# Reading a minibinder interface on a ferredoxin

The binder covers a ferredoxin surface made of a cysteine- and serine-rich loop, a neighbouring patch of methionines and proline, and acidic residues along the edges. The target comes from Actinomycetes, and the binder is a helical protein of 94 residues.

Target sequence: MKIEVDTGRCCSSGMCAMTAPQVFDQSEDDGTVVLLDPVPAGEDHAAVLEAAEMCPSGAITVVDVPGGVGTAGPRPSADAGEEGR

Starting binder sequence: SPHYKHPKLIKRLLEKNNVDLKEFLKYMKDVDREFFLLVQEVENEEELEKVIEKAEEKAKEILKALNVDDPEDFEVLKAHIIFVIKNMYRIKLQ

In silico complex, binder last:
Amino acid sequence: MKIEVDTGRCCSSGMCAMTAPQVFDQSEDDGTVVLLDPVPAGEDHAAVLEAAEMCPSGAITVVDVPGGVGTAGPRPSADAGEEGR
Amino acid sequence: SPHYKHPKLIKRLLEKNNVDLKEFLKYMKDVDREFFLLVQEVENEEELEKVIEKAEEKAKEILKALNVDDPEDFEVLKAHIIFVIKNMYRIKLQ
């Protein structure tokens, strides 16, 4: 599992940091999510998937590792504007 | 900005008011999903104001159900919920 974060899509709720505190933090200046571990261990995968599900705006993207598992959390959208989310 | 509500502050207020964090997060998951859908249908600021009014009533309902008794903490937590919903509109406009 590999994680990407788009701070421009972040609603600044802090829920991802509260749900998966080993993987996400939030700036003490407030409003910016901090990715602590972009390739979390298997024990954190469930919490990461829940954090991604809790953010409906798509600020958290779970990316499959090549040759890895067959399933992961929310996938990148199919459109060409993925980087511009 | 004075409108930011850092997660450490939110967690501290929940503990002070004897609110279980997991229960709060379950309510917030539902609120964020419901209001994200409503915000997608908003076309102008007037419609946003109506959605925000609805969000305020929902936030009051939730905070009462969680027994947040301190009036200052109640207002801070309510403001946080509303701030997140306003950000959903900002992100939609991008």
């Amino acid at each position: 599992m590999k994680i990407e974060v788009d701070t421009g899509r972040c609603c600044s709720s802090g829920m991802c940091a509260m749900t998966a505190p080993q993987v996400f933090d939030q700036s003490e200046d407030d409003g910016t999510v901090v990715l602590l571990d972009p390739v979390p261990a298997g024990e954190d995968h469930a919490a990461v998937l829940e954090a991604a599900e809790m953010c409906p705006s798509g600020a958290i993207t779970v990316v499959d590792v090549p040759g890895g598992v067959g399933t992961a959390g929310p996938r990148p959208s199919a459109d060409a504007g993925e980087e511009g989310r | 900005s004075p409108h930011y509500k850092h997660p450490k502050l939110i967690k501290r207020l929940l503990e002070k008011n004897n609110v279980d964090l997991k229960e709060f997060l379950k309510y917030m998951k539902d609120v964020d999903r419901e209001f994200f859908l409503l915000v997608q249908e908003v076309e102008n600021e007037e419609e946003l104001e109506k959605v925000i009014e609805k969000a305020e009533e929902k936030a009051k309902e939730i905070l009462k159900a969680l027994n947040v008794d301190d009036p200052e903490d109640f207002e801070v937590l309510k403001a946080h919920i509303i701030f997140v919903i306003k950000n959903m509109y900002r992100i939609k406009l991008q």

All structures and binding effects here are computed, so however plausible they look, none has been measured.

Initially, binder helix 1 lies against target Gly14, Met18 and Gln26. Helix 2 crosses target Met15, Met54 and Pro56, while helix 4 follows the target loop from Arg9 to Ser13. Each design mutates the running best and is compared with it. Mutations are always in the binder, and target residues are labelled as such.

## Design 1

With p.Tyr4Thr + p.Asp32Leu, predicted affinity rises. Thr4, in the N-terminal loop, largely gives up the tyrosine's contact with target Asp30. In helix 2, Asp32 only skimmed the target, whereas Leu32 rests against target Pro56. Replacing a carboxylate beside a nonpolar patch plausibly helps, although binder Lys8 also gains a salt bridge to target Asp25. This becomes the running best.

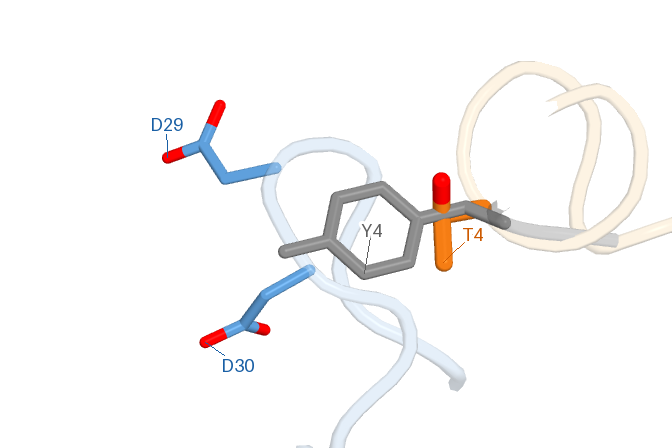
Close-up of p.Tyr4Thr near target Asp29 and Asp30, with the old side chain gray, the new one orange and target residues blue. Here and below, any dashes link polar atoms that lie close in one sampled model; only those that persist from model to model count as bonds in the text.

## Design 2

The pair p.Lys29Leu + p.Phe83Ser is predicted to be deleterious. Leu29 still touches target Met54 but cannot keep the lysine's salt bridge to target Glu53. In helix 4, Ser83 loses the ring's faint contact with target Ser12. Either loss could matter, and the pair is dropped.

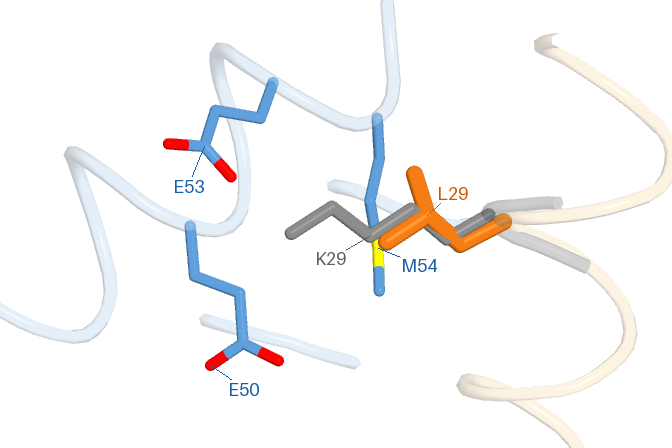
Position 29 in p.Lys29Leu, with target Glu50, Glu53 and Met54.

## Design 3

Predicted affinity falls steeply with p.Leu14Ala + p.Phe36Met + p.Ile91Phe. Previously, Leu14 grazed target Met18, Phe36 lay against target Pro56 and Ser57, and Ile91 fitted against target Arg9, Cys10, Cys11 and Ser57. The mutant cannot be placed reliably on the target, so its contacts offer no explanation. The running best stands.

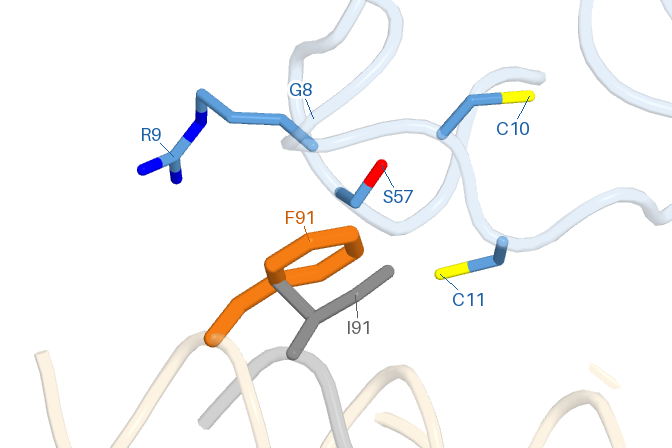
The p.Ile91Phe site beside target Arg9, Cys10, Cys11 and Ser57.

## Design 4

For p.Met28Phe + p.Leu32Met + p.Phe83Tyr, predicted binding is reduced. Phe28 adds target Ser13 to its contact with target Met15, and Met32 reaches both as well as target Pro56. Tyr83 remains peripheral. However, binder Phe24 leaves target Met15 and the Lys29 salt bridge disappears, suggesting that the new side chains shift helix 2. None is kept.

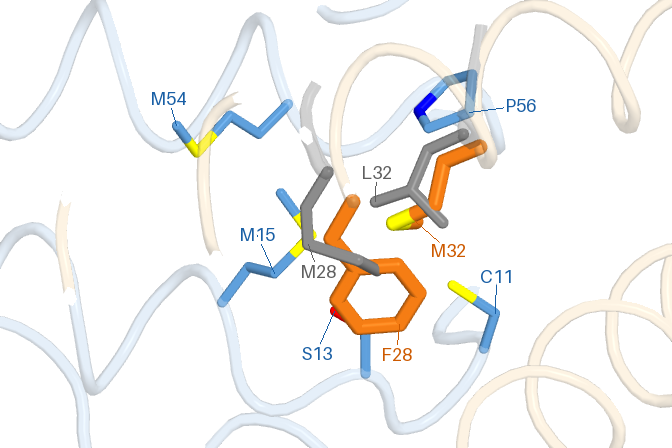
Mutations p.Leu32Met and p.Met28Phe around target Ser13, Met15 and Pro56.

## Design 5

The combination p.Asn18Arg + p.Arg33His + p.Phe36Trp is expected to enhance affinity. Arg33 hardly reached target Glu53, but His33 hydrogen-bonds to its backbone and leans on target Pro56. Trp36 covers target Pro56 and Ser57 as phenylalanine did, with a larger ring. Loop position 18 stays off the interface. Rings probably suit the proline's nonpolar face, and all three mutations carry forward.

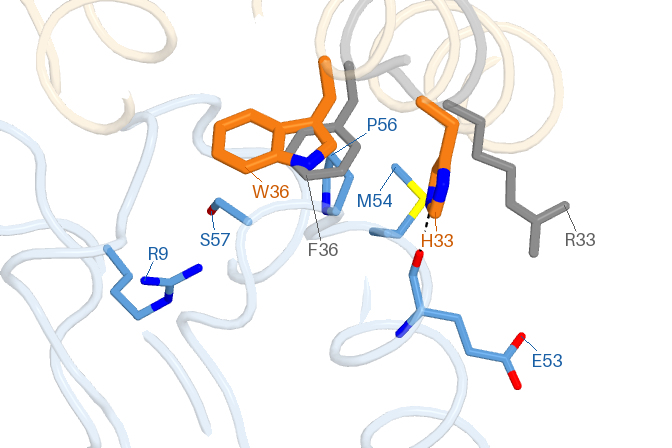
Mutations p.Phe36Trp and p.Arg33His beside target Glu53, Pro56 and Ser57.

## Design 6

Predicted affinity falls with p.Leu32Thr + p.Phe83Ile. Thr32 keeps target Pro56, touches target Met15 and trades leucine's nonpolar contact with target Met54 for a hydrogen bond to its backbone. Ile83 loses target Ser12. The new bond apparently does not repay the lost packing, so both are discarded.

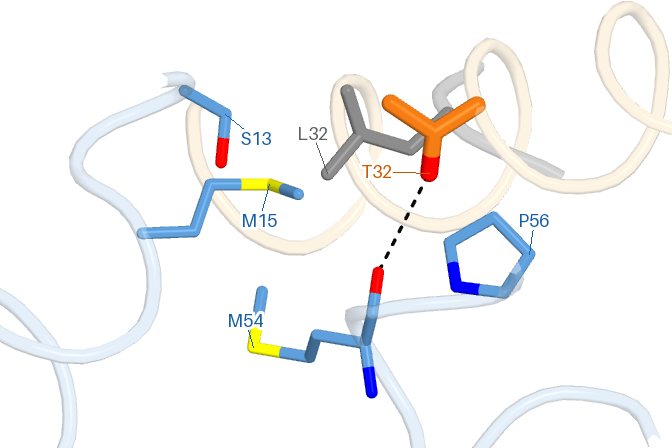
The p.Leu32Thr site among target Met15, Met54 and Pro56.

## Design 7

Together, p.Phe24Met + p.Asn87Asp + p.Gln94Lys are expected to reduce affinity. Met24 loses target Met15. Asp87 bonds to target Ser12 but lacks the amide donor that probably let asparagine bond to the target Cys11 backbone. At the C-terminus, Lys94 gives up glutamine's bond to the target Gly8 backbone. The running best is retained.

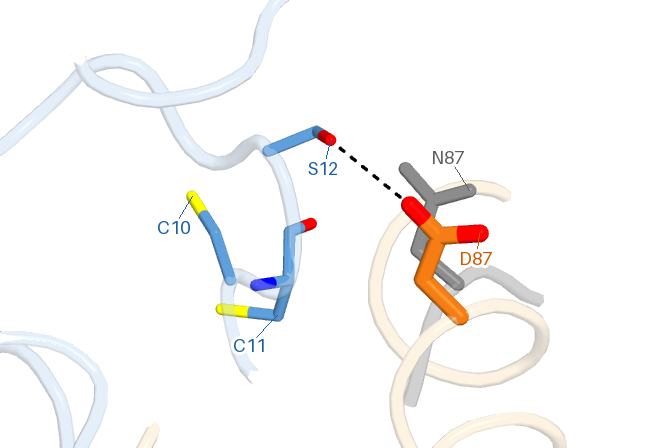
Position 87 in p.Asn87Asp, with target Cys10, Cys11 and Ser12.

## Design 8

Predicted binding is improved by p.Pro7Val + p.Ile52Lys. Pro7 sat against target Gln26, whereas Val7 only brushes it and target Ser13, Gly14 and Met18. Position 52, in helix 3, stays clear of the target, and binder Ile10 loses target Met18. These contacts do not explain the gain, though removing proline may steady helix 1. Both mutations are kept.

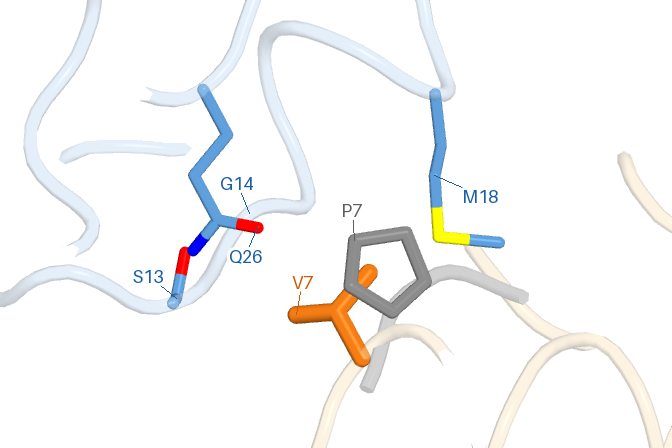
The p.Pro7Val site facing target Ser13, Gly14, Met18 and Gln26.

## Design 9

The set p.Met28Leu + p.Trp36Phe + p.Phe83Asn is predicted to be strongly deleterious. Leu28 and Phe36 keep their predecessors' partners, while Asn83 loses target Ser12. Elsewhere, binder Lys29 parts from target Glu50 and binder Leu32 from target Ser13. Smaller side chains may loosen the fit, but no single culprit emerges. The set is rejected.

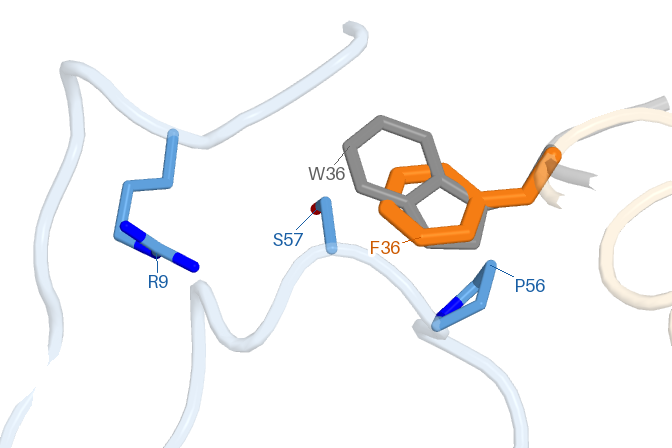
The p.Trp36Phe site with target Arg9, Pro56 and Ser57.

## Design 10

With p.Thr4Leu + p.Asn87Phe, predicted affinity falls. Leu4 lies against target Gln26 and Glu28 but loses threonine's hydrogen bond to the latter. Phe87 touches target Cys11 and Ser12 without bonding to the backbone, and binder Arg90 loses its bond to target Cys10. Nonpolar contact seems a poor substitute here, and neither mutation is kept.

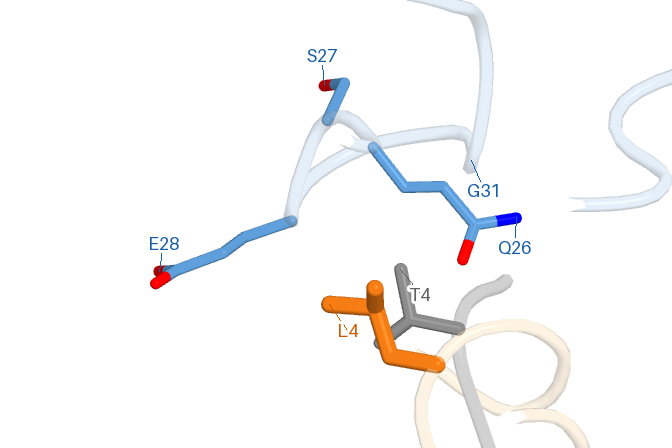
Position 4 in p.Thr4Leu, beside target Gln26, Ser27 and Glu28.

## Design 11

Predicted binding is greatly reduced by p.Leu25His + p.Asn87Arg. His25 retains leucine's contacts with target Met15, Met18 and Thr19, bonds to that threonine and adds target Met54. Arg87 swaps the target Cys11 backbone bond for one to target Ser12. A polar ring among methionines may be costly, and binder Leu32 also loses target Met15 and Met54. The running best is unchanged.

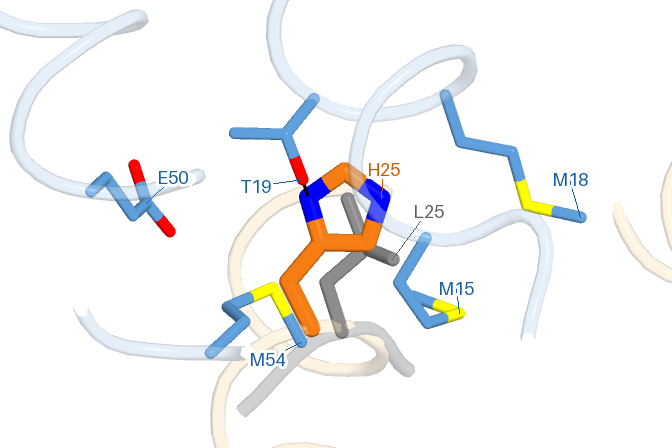
The p.Leu25His site among target Met15, Met18, Thr19 and Met54.

## Design 12

The mutations p.Val7Thr + p.Asn87Phe + p.Arg90Met are predicted to be deleterious. Thr7 gains firmer contact with target Met18 and a hydrogen bond to target Gln26. Phe87 and Met90, however, forfeit bonds to the backbone of target Cys11 and Cys10, respectively. The losses along helix 4 probably outweigh the gain, and the design is set aside.

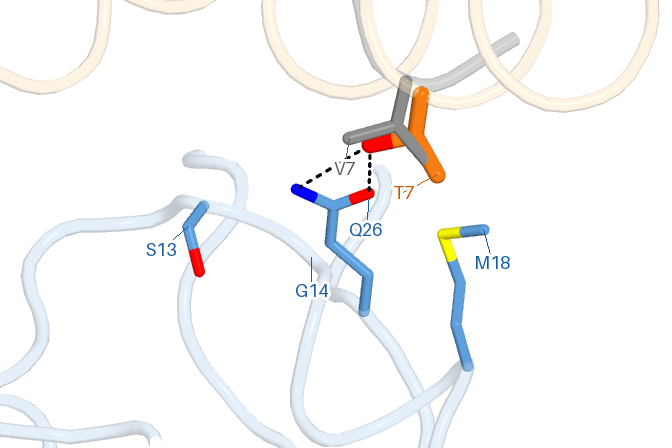
Position 7 in p.Val7Thr, near target Met18 and Gln26.

## Design 13

Predicted affinity falls sharply with p.His3Pro + p.Leu32Glu + p.His33Phe. Pro3 abandons target Asp29 and Asp30. Glu32 keeps target Pro56 but loses target Ser13, Met15 and Met54, consistent with a charge being unwelcome in this patch. Phe33 touches target Glu53, Met54 and Pro56 but cannot make histidine's hydrogen bond. None carries forward.

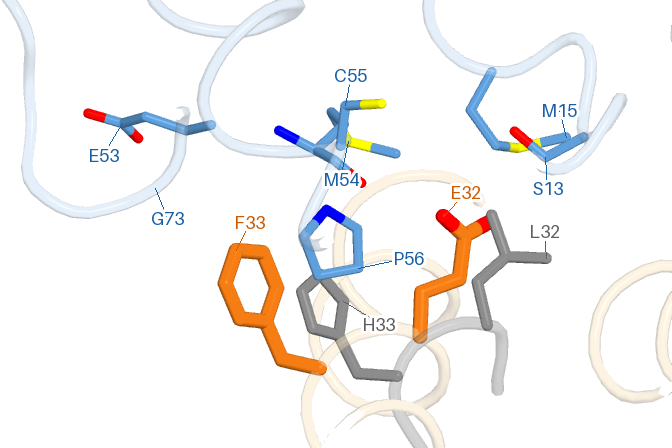
Mutations p.Leu32Glu and p.His33Phe near target Met15, Glu53, Met54 and Pro56.

## Design 14

The pair p.Lys8Leu + p.His33Asn is expected to reduce affinity. Leu8 removes a salt bridge, now made with target Glu28. Asn33 only grazes target Glu53 and Pro56, so polarity alone does not seem to replace histidine's reach and ring. Both are dropped.

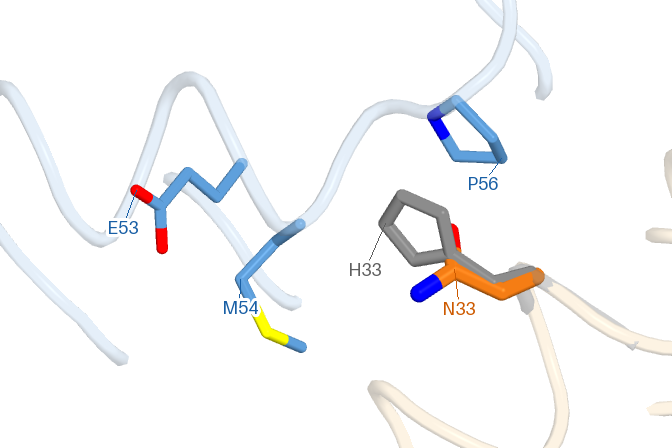
The p.His33Asn site beside target Glu53, Met54 and Pro56.

## Design 15

For p.Phe24Met + p.Leu25Met + p.Ile91Ser, predicted binding is much reduced. Met24 gains firmer contact with target Met15, but Met25 loses target Met18. Ser91 keeps only target Arg9, releasing target Cys10, Cys11 and Ser57. Serine is probably too small and polar to fill this site. The running best stays.

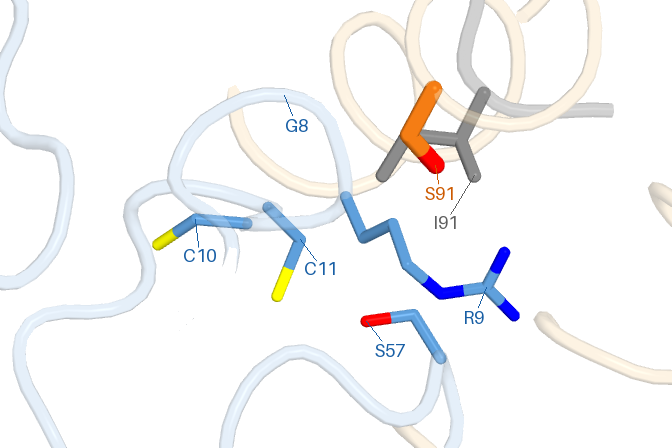
Position 91 in p.Ile91Ser, with target Arg9, Cys10, Cys11 and Ser57.

## Design 16

Predicted affinity falls with p.Lys29Asn + p.Asn87Ser. Asn29 still touches target Met54 but loses the salt bridges to target Glu50 and Glu53. Ser87 preserves the backbone bond to target Cys11, making the missing charge the likelier cause. The pair is not kept.

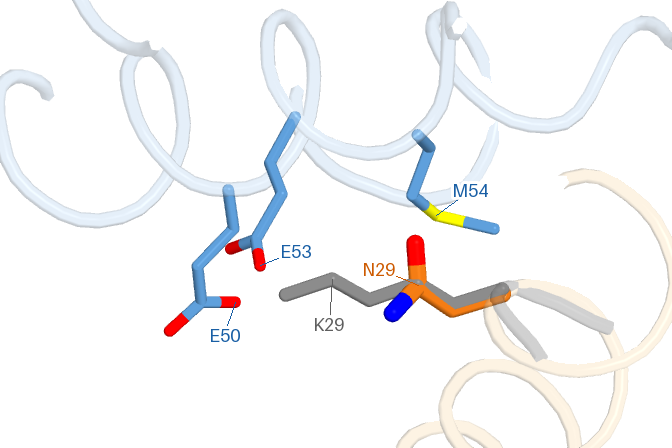
The p.Lys29Asn site facing target Glu50, Glu53 and Met54.

## Design 17

The set p.Val7Leu + p.Phe83Trp + p.Ile91Val is predicted to be neutral. Leu7 settles more firmly against target Gly14, Met18 and Gln26, and Trp83 keeps target Ser12. The shorter Val91 holds target Arg9 and Cys11 but loses target Cys10 and Ser57. Gains and losses may cancel, and the running best remains.

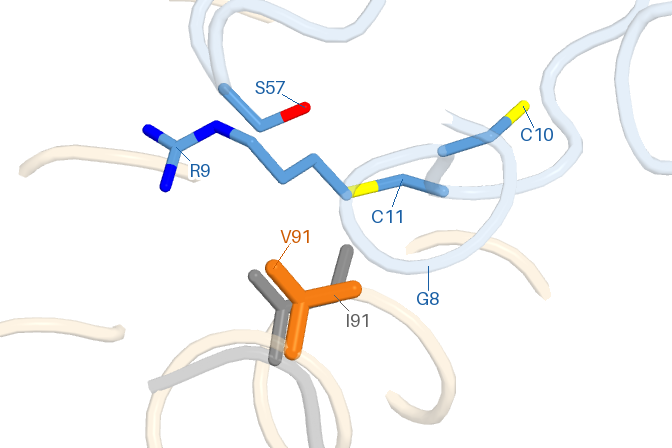
The p.Ile91Val site beside target Arg9, Cys10, Cys11 and Ser57.

## Design 18

With p.Lys5Glu + p.Glu34Leu + p.Phe83Tyr, predicted affinity rises. Positions 5 and 34, in helices 1 and 2, make no lasting target contact before or after. Tyr83 meets target Ser12 as phenylalanine did, and binder Val7 settles against target Met18. The contacts explain little, and Tyr83 also appeared in design 4, so it cannot take the credit alone. All three are kept.

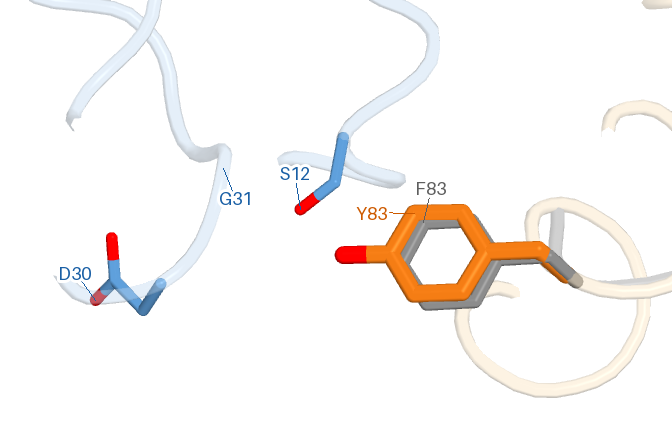
Position 83 in p.Phe83Tyr, with target Ser12, Asp30 and Gly31.

## What the predictions favor

Design 18 is the overall best, combining the mutations of designs 1, 5, 8 and 18. Its interface is confidently modelled, and its predicted binding is far better than that of the starting binder.

Final binder sequence: SPHTEHVKLIKRLLEKNRVDLKEFLKYMKDVLHLFWLLVQEVENEEELEKVKEKAEEKAKEILKALNVDDPEDFEVLKAHIIYVIKNMYRIKLQ

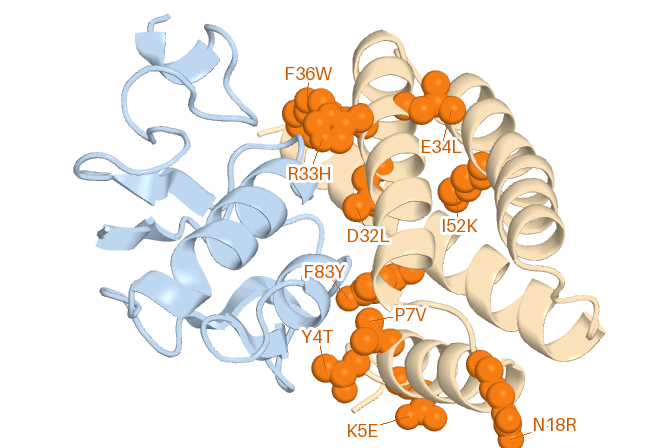
The final complex, with the target pale blue, the binder pale orange and side chains that differ from the start as orange spheres.

Because mutations always come in groups, individual preferences remain inferences. Over the target's methionines and Pro56, the predictions favor nonpolar side chains at binder Leu25, Met28 and Leu32, flanked by the rings of His33 and Trp36. His33 also bonds to the target Glu53 backbone.

Along the target's cysteine loop, they favor backbone hydrogen bonds from binder His80, Asn87, Arg90 and Gln94, an aromatic ring at 83, and a branched aliphatic residue at 91. At the acidic edges, they favor binder Lys8 and Lys29, although the latter's salt bridges are absent from the final model, and a hydrogen-bonding Thr4.

The predictions argue against polar or charged residues at binder positions 25 and 32, serine or a bulky ring at 91, and removing the ring at 83. They also discourage giving up backbone hydrogen bonds merely to touch more of the target.